Student: The target is a PhnB-like domain-containing protein from Actinomycetes: MSFLVSCTDQDEVDYYWSRLTDGGQESQCGWCKDRYGLSWQIVPERLFELLTDPEPARAVAATKAMRGMRKIVIADLEEAVGQV

The starting minibinder is: DEEEEFLEAIVEFEYFFKYFLNNNLKLVQSFDNGDMDDEELEKLVKELRKYYKKLKKPNKKVSKINKKFLEERLKD

Computed backbone of the complex, before any changes:
Amino acid sequence: MSFLVSCTDQDEVDYYWSRLTDGGQESQCGWCKDRYGLSWQIVPERLFELLTDPEPARAVAATKAMRGMRKIVIADLEEAVGQV
Amino acid sequence: DEEEEFLEAIVEFEYFFKYFLNNNLKLVQSFDNGDMDDEELEKLVKELRKYYKKLKKPNKKVSKINKKFLEERLKD
Repeated sequence: MSFLVSCTDQDEVDYYWSRLTDGGQESQCGWCKDRYGLSWQIVPERLFELLTDPEPARAVAATKAMRGMRKIVIADLEEAVGQV
Repeated sequence: DEEEEFLEAIVEFEYFFKYFLNNNLKLVQSFDNGDMDDEELEKLVKELRKYYKKLKKPNKKVSKINKKFLEERLKD
């Protein structure tokens, strides 16, 4: 079970990610564990917009880029989608 | 009751996330393998987007509560 944290921008993602992984553990696709062992997922709202892009090639690119990340980086998602 | 509404939102998010991840993986596989034509792929992403839009408000509500919990949990 993971607790959702939905963020409006990269600064907010960075804030919660650093707070939770300090003494905790990074995982893939925006998941992490805090120092007490609870699991969280830190995701920007932009992620879901990109993952559901009406053009399938763009949605696929976003999904593949996300799968290669630990902390979600919006700029890297946008870059991957933009190269389609 | 407010507590019941919150528990229902958590349950709905868990179903959303499982559905969403499974269909995103299916999308990637189908796109790479050529198992679906363009119209089928476009329909799938459209359905995922509809589902995301439906849960946007509940997800924000749950996230707000979780942020408060996070600050209490990591307070020192």

Tutor: Every structure and binding outcome here comes from computation rather than experiment.

Student: Would you expect L25A+K67E to loosen this binder's hold on the target?

Tutor: Yes, the predicted hold loosens greatly, leaving no reliable pose. Leu25, on the binder's first helix, had rested against target Arg67. Lys67, on its second helix, had formed a salt bridge with target Glu12. Glutamate there probably turns attraction into repulsion, though trimming Leu25 may also matter.

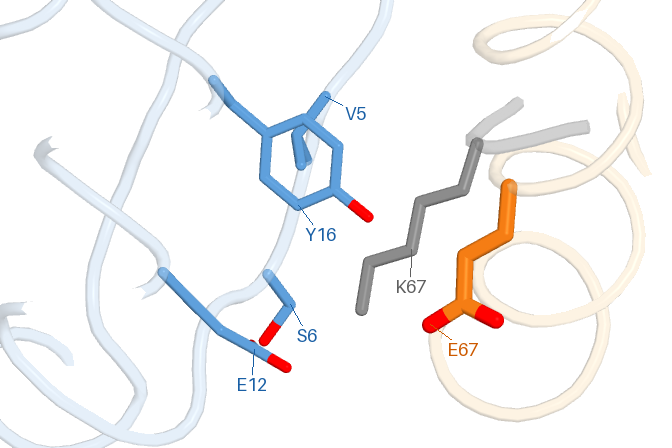
K67E near target Val5, Ser6, Glu12 and Tyr16, with the old side chain gray, the new one orange and target residues blue. Each close-up shows one of several predicted models, with close polar atoms joined by dashes; the discussion ignores those that don't recur across predictions.

Student: Does F13K+R73F improve binding, or is it a liability?

Tutor: It's a major predicted liability, with no dependable complex. Binder Phe13 had covered target Leu4, and binder Arg73 had paired with target Asp34. Putting charge on a greasy contact and removing it from a salt bridge could both hurt.

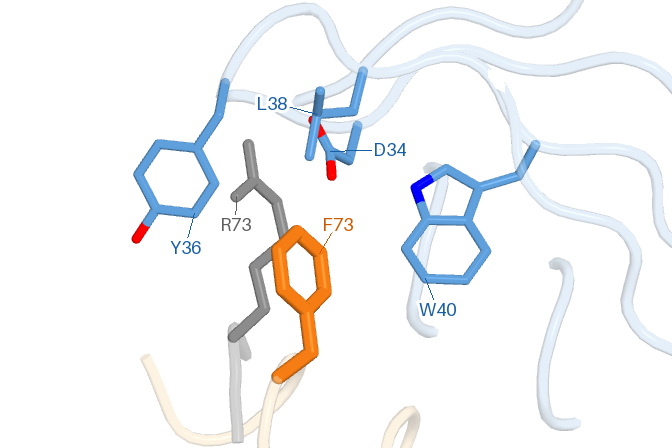
R73F near target Asp34, Tyr36, Leu38 and Trp40.

Student: Does F31M+E71H give better affinity than the current lead, still the starting design?

Tutor: No, predicted affinity is poorer. Binder Met31 keeps the ring's contacts with target Ala57 and Val60 and adds Pro56. His71 hydrogen-bonds to target Tyr16 instead of Tyr15, but gives up the glutamate's salt bridge to target Arg19, a plausible cost.

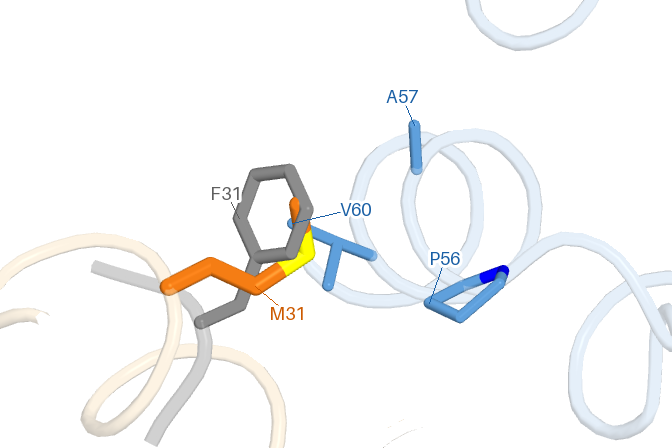
F31M near target Pro56, Ala57 and Val60.

Student: Imagine the current lead with only F17Y+L27R changed. How would its affinity compare?

Tutor: It is predicted to be much lower. Binder Tyr17 hydrogen-bonds to target Gln41 and reaches Phe48 but leaves Trp31. Arg27 trades contact with target Val60 for a hydrogen bond to the backbone of Leu51. The new polar bonds apparently don't repay the disturbed packing.

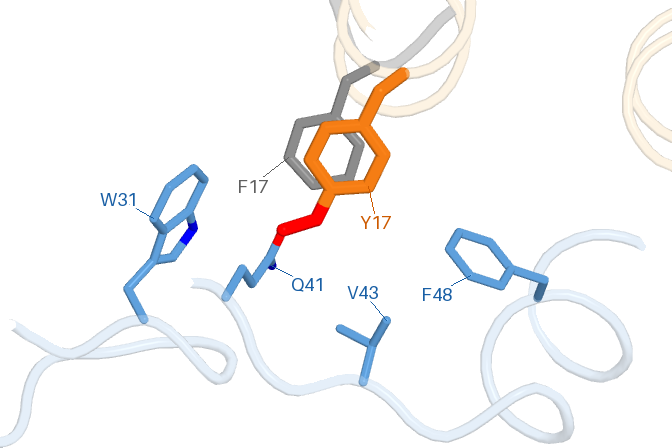
F17Y near target Trp31, Gln41, Val43 and Phe48.

Student: Will L41E+K67L let the binder engage the target more strongly?

Tutor: No, far less strongly in the model, which finds no convincing pose. Binder Leu41 had leaned on target Pro56, a nonpolar partner ill-suited to glutamate. Leucine at 67 cannot pair with target Glu12, again suggesting that the lysine's charge matters.

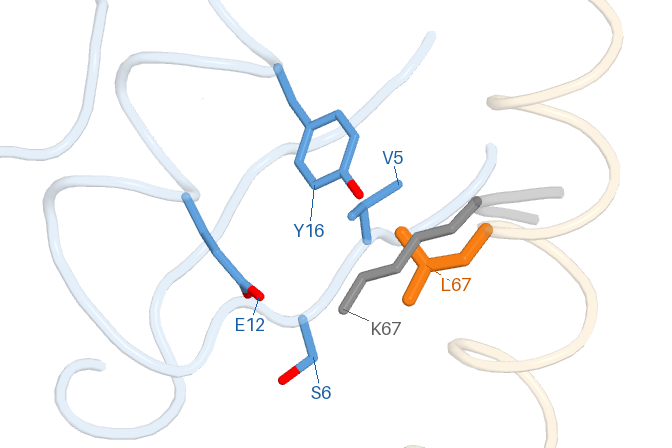
K67L near target Val5, Ser6, Glu12 and Tyr16.

Student: Could E14Q+L41M boost binding?

Tutor: No, predicted binding stays level, so the lead stands. Binder Glu14 only grazed target Met1, whereas glutamine settles against it and hydrogen-bonds to the backbone of Ser2. Met41, nonpolar like leucine, keeps the contact with target Pro56.

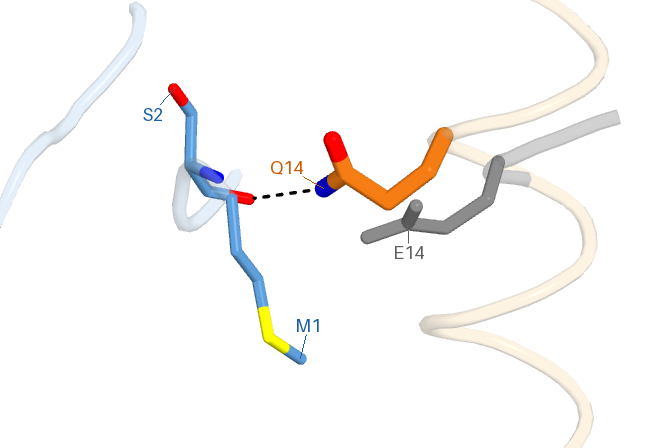
E14Q near target Met1 and Ser2.

Student: Would you expect F20N+E42Q to loosen the hold?

Tutor: No, the predicted hold is about unchanged, and neither mutation is kept. Binder Gln42 still meets target Pro56, but Asn20 gives up the ring's packing against target Phe48, Leu51 and Thr52. The contacts don't explain why that costs so little.

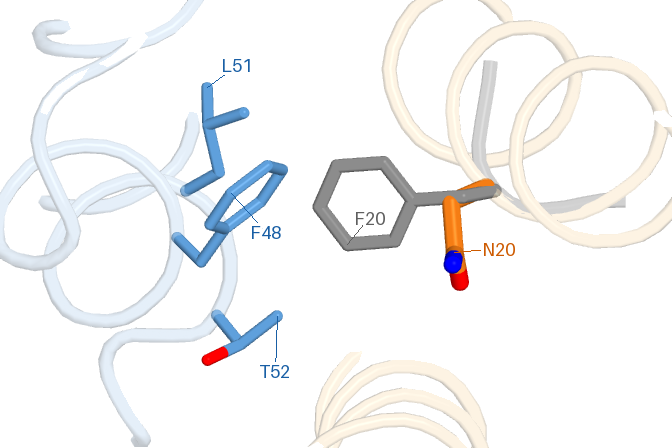
F20N near target Phe48, Leu51 and Thr52.

Student: Is L48F+L74E an improvement or a liability?

Tutor: A severe liability, by prediction. The binder's residue 48, once barely reaching target Thr52, now presses on target Phe48, Leu51 and Thr52. Glu74 forms a salt bridge with target Arg19 but abandons Leu20. The pose shifts and binder Phe16 and Phe20 lose contacts, perhaps because the new ring crowds them.

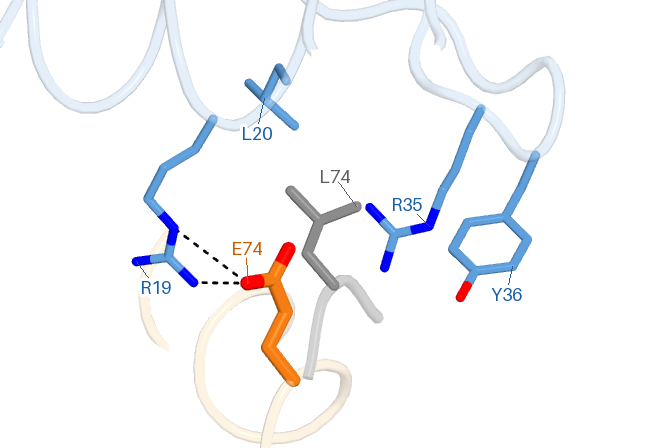
L74E near target Arg19, Leu20, Arg35 and Tyr36.

Student: Does F31I+L74F give better affinity than the current lead?

Tutor: No, computed affinity is poorer. Binder Ile31 keeps target Val60 but loses Ala57. Phe74 spreads over target Tyr15, Tyr16 and Arg19 while leaving Leu20. Either change in shape could spoil the fit.

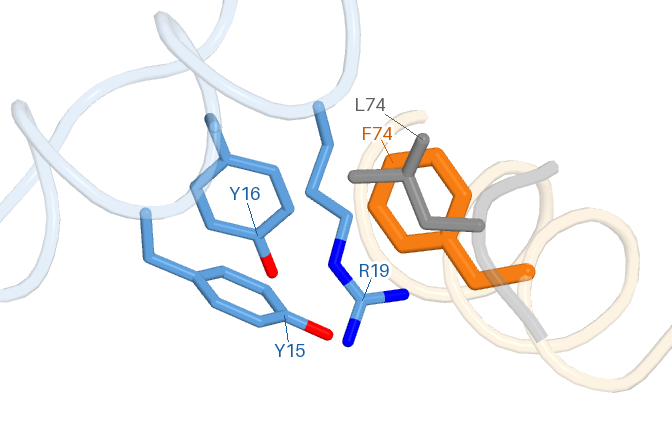
L74F near target Tyr15, Tyr16 and Arg19, with the old binder laid onto the new pose.

Student: Imagine a version differing only by E42K+S63T. How would its affinity compare?

Tutor: Predicted affinity is higher, and this becomes the current lead. Binder Lys42 still touches target Pro56, and its charge may suit the acidic Asp53 and Glu55 in the adjoining loop. Thr63 keeps serine's contacts with target Val5 and Ser6, including a hydrogen bond to the Ser6 backbone, and its extra methyl may snug the fit. Binder Asn59 also gains a hydrogen bond to Ser6. The mutations' separate shares are unknown.

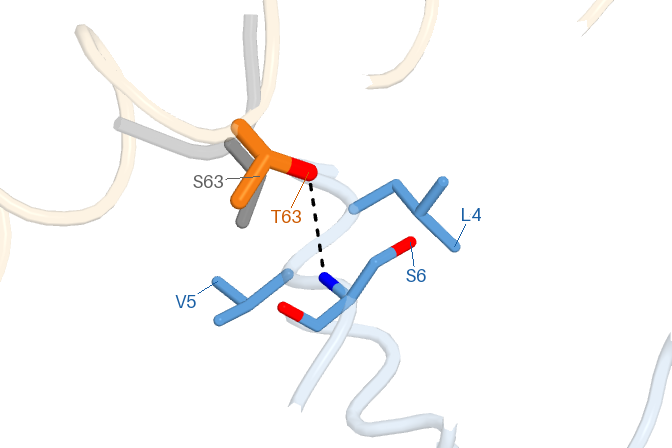
S63T near target Leu4, Val5 and Ser6.

Student: Will R49L+Y52I make it engage more strongly?

Tutor: No, much less strongly in the prediction, with no trustworthy pose. Binder Arg49 had lain against target Thr52, and Tyr52 against target Phe48 and Glu49. Shorter, purely nonpolar side chains probably lack the reach and polar groups for this helix.

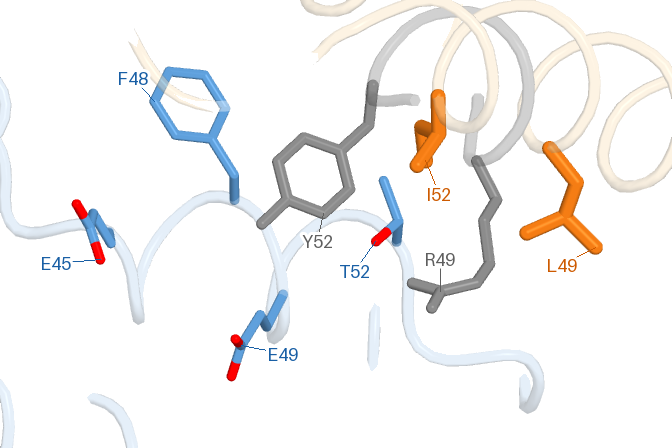
R49L+Y52I near target Glu45, Phe48, Glu49 and Thr52, with the variant laid onto the earlier design's pose.

Student: Could F31Y+V45I boost binding?

Tutor: No, it likely reduces binding in the model. Binder Phe31 covered target Pro56, Ala57 and Val60, while tyrosine only brushes Val60, perhaps because its hydroxyl suits that nonpolar patch poorly. Ile45 keeps target Pro56 but swaps Pro54 for Thr52 and Ala59.

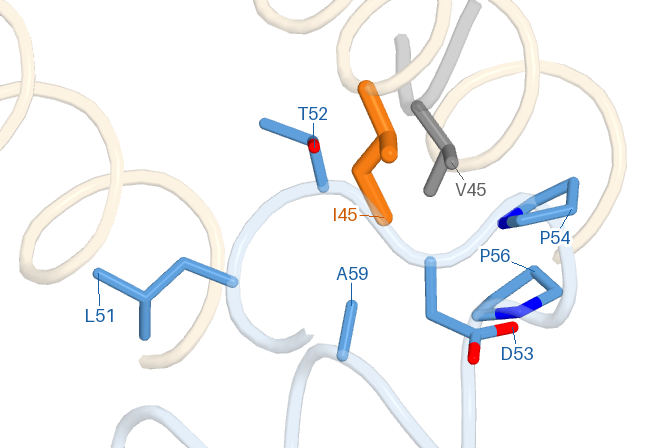
V45I near target Thr52, Pro54, Pro56 and Ala59.

Student: Would you expect L25K+F69I to loosen the hold?

Tutor: Yes, drastically, and no credible pose is predicted. Binder Phe69 had nestled among target Phe3, Leu38 and Trp40, a hydrophobic cluster isoleucine may underfill. Leu25 only skimmed target Arg67, but lysine there could bring like charges together.

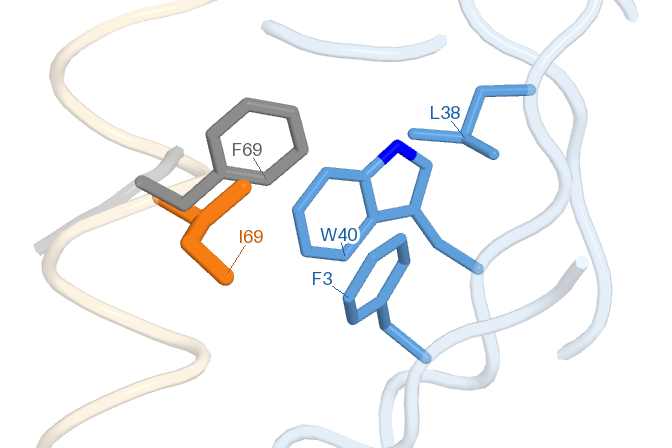
F69I near target Phe3, Leu38 and Trp40.

Student: Does L55F+L74I improve binding, or is it a liability?

Tutor: It improves predicted binding, and both mutations join the current lead. Binder Leu55 had no lasting target contact, whereas phenylalanine reaches target Phe48. Ile74 keeps leucine's packing and backbone hydrogen bond with target Arg19 and adds Tyr15 and Leu20. Both plausibly extend the nonpolar fit, though neither is tested alone.

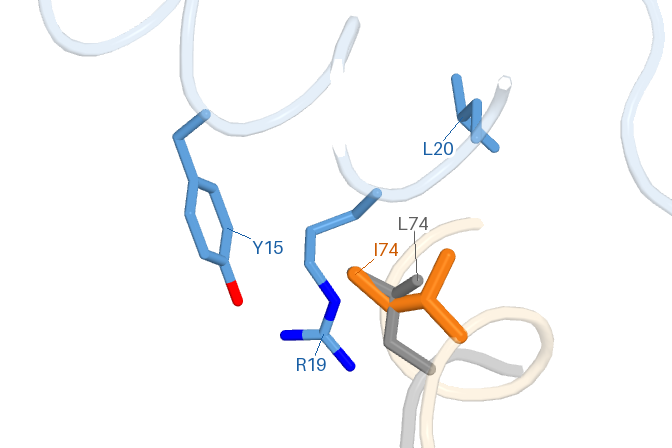
L74I near target Tyr15, Arg19 and Leu20.

Student: Does D1S+V45I give better affinity than that lead?

Tutor: No, predicted affinity is poorer. Binder residue 1 has no steady contact either way. Ile45 trades target Pro54 for Thr52, and binder Arg49 and Tyr52 lose their polar bonds to target Glu49. The extra bulk may nudge the second helix.

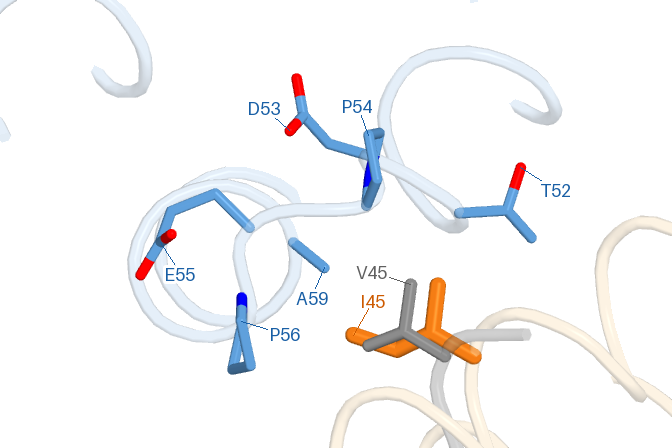
V45I near target Thr52, Pro54, Pro56 and Ala59.

Student: Imagine the lead with V45I+L48M instead. How would it compare?

Tutor: Predicted affinity is comparable, so the lead stays. Binder Ile45 now keeps both target prolines and adds Thr52 and Asp53, and Met48 rests on target Leu51 and Thr52, which leucine hardly reached. This packing may offset the bonds to target Glu49, which vanish again.

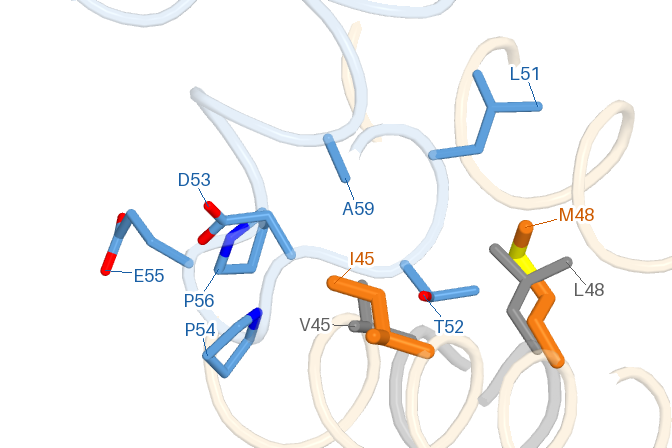
V45I+L48M near target Leu51, Thr52, Asp53, Pro54 and Pro56.

Student: Will V45I+R73I let it engage more strongly?

Tutor: No, predicted engagement is far weaker. Binder Ile45 again swaps target Pro54 for Thr52, and the bonds to target Glu49 go. Ile73 gains a backbone hydrogen bond with target Arg35 but forfeits arginine's salt bridge to Asp34 and its contacts with Leu38 and Trp40. Since V45I costs less in other pairings, losing the arginine probably matters most.

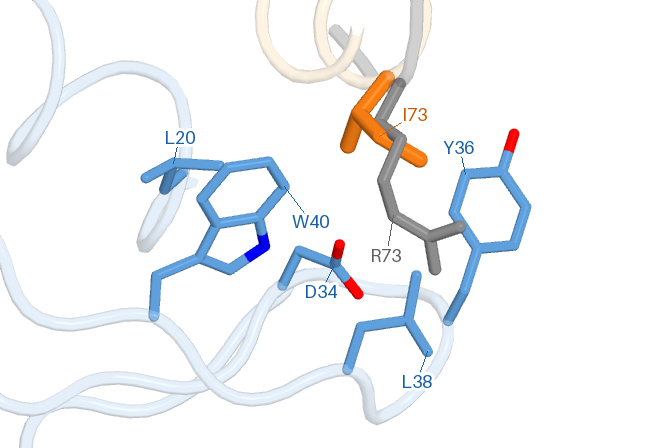
R73I near target Asp34, Tyr36, Leu38 and Trp40.

Student: Could F13L+Y52Q boost binding?

Tutor: No, predicted binding drops sharply. Binder Leu13 still touches target Leu4. Gln52 keeps target Phe48 and adds Thr52, but loses tyrosine's packing and hydrogen bond with Glu49, and binder Arg49's salt bridge there goes too. That may be the main cost, though the smaller Leu13 could contribute.

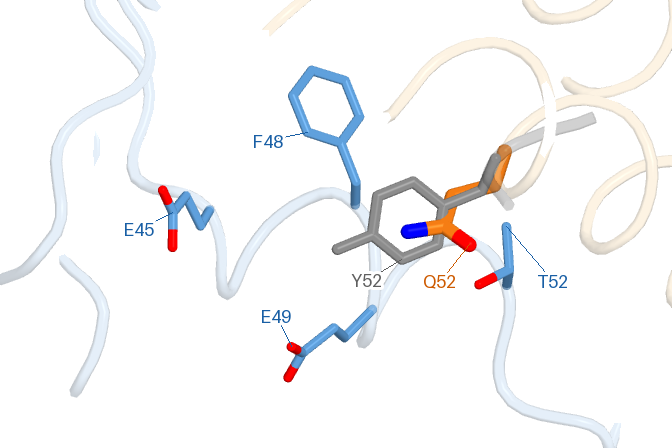
Y52Q near target Glu45, Phe48, Glu49 and Thr52.

Student: Would you expect F17Y+F55H to loosen the hold?

Tutor: Yes, the predicted hold weakens greatly, and the pose becomes unreliable. Binder Phe17 and Phe55 had both leaned on target Phe48, which probably prefers nonpolar rings to these more polar ones.

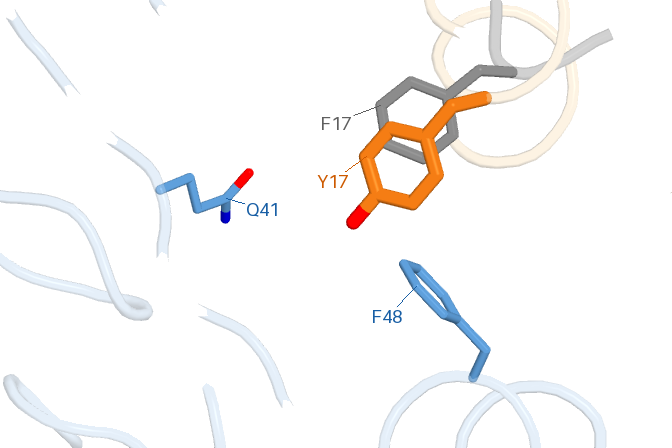
F17Y near target Gln41 and Phe48, with the variant laid onto the earlier design's pose.

Student: Which design comes out best?

Tutor: The one carrying E42K+L55F+S63T+L74I, predicted to bind far better than the start, with a confidently modelled interface: DEEEEFLEAIVEFEYFFKYFLNNNLKLVQSFDNGDMDDEELKKLVKELRKYYKKFKKPNKKVTKINKKFLEERIKD

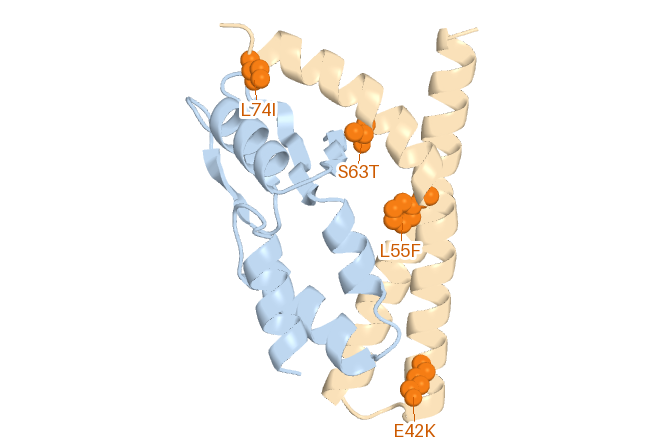
The final complex, target pale blue and binder pale orange, with side chains that differ from the start as orange spheres.

Student: So what does this target want from a binder?

Tutor: The predictions favor nonpolar packing anchored by matched charges, though paired mutations leave individual roles inferred. On the binder, they favor phenylalanine at 17 and 55 against target Phe48, at 13 against Leu4, at 31 over Pro56, Ala57 and Val60, and at 69 among Phe3, Leu38 and Trp40. Binder Lys67 pairs with target Glu12, Arg73 with Asp34, and Arg49 and Tyr52 with Glu49. The best design also sets Thr63 against the target's Val5 and Ser6, Ile74 against its Tyr15, Arg19 and Leu20, and Lys42 and Val45 against its Pro56.

Binder positions 14 and 20 look more forgiving, and 41 accepts methionine. The predictions disfavor removing the positive charges at 49, 67 and 73, replacing Tyr52, or adding polarity at the nonpolar contacts of 13, 17, 27, 31 and 55. Isoleucine at 45 brings no predicted gain in any pairing, and a new hydrogen bond or salt bridge seldom seems to repay lost packing.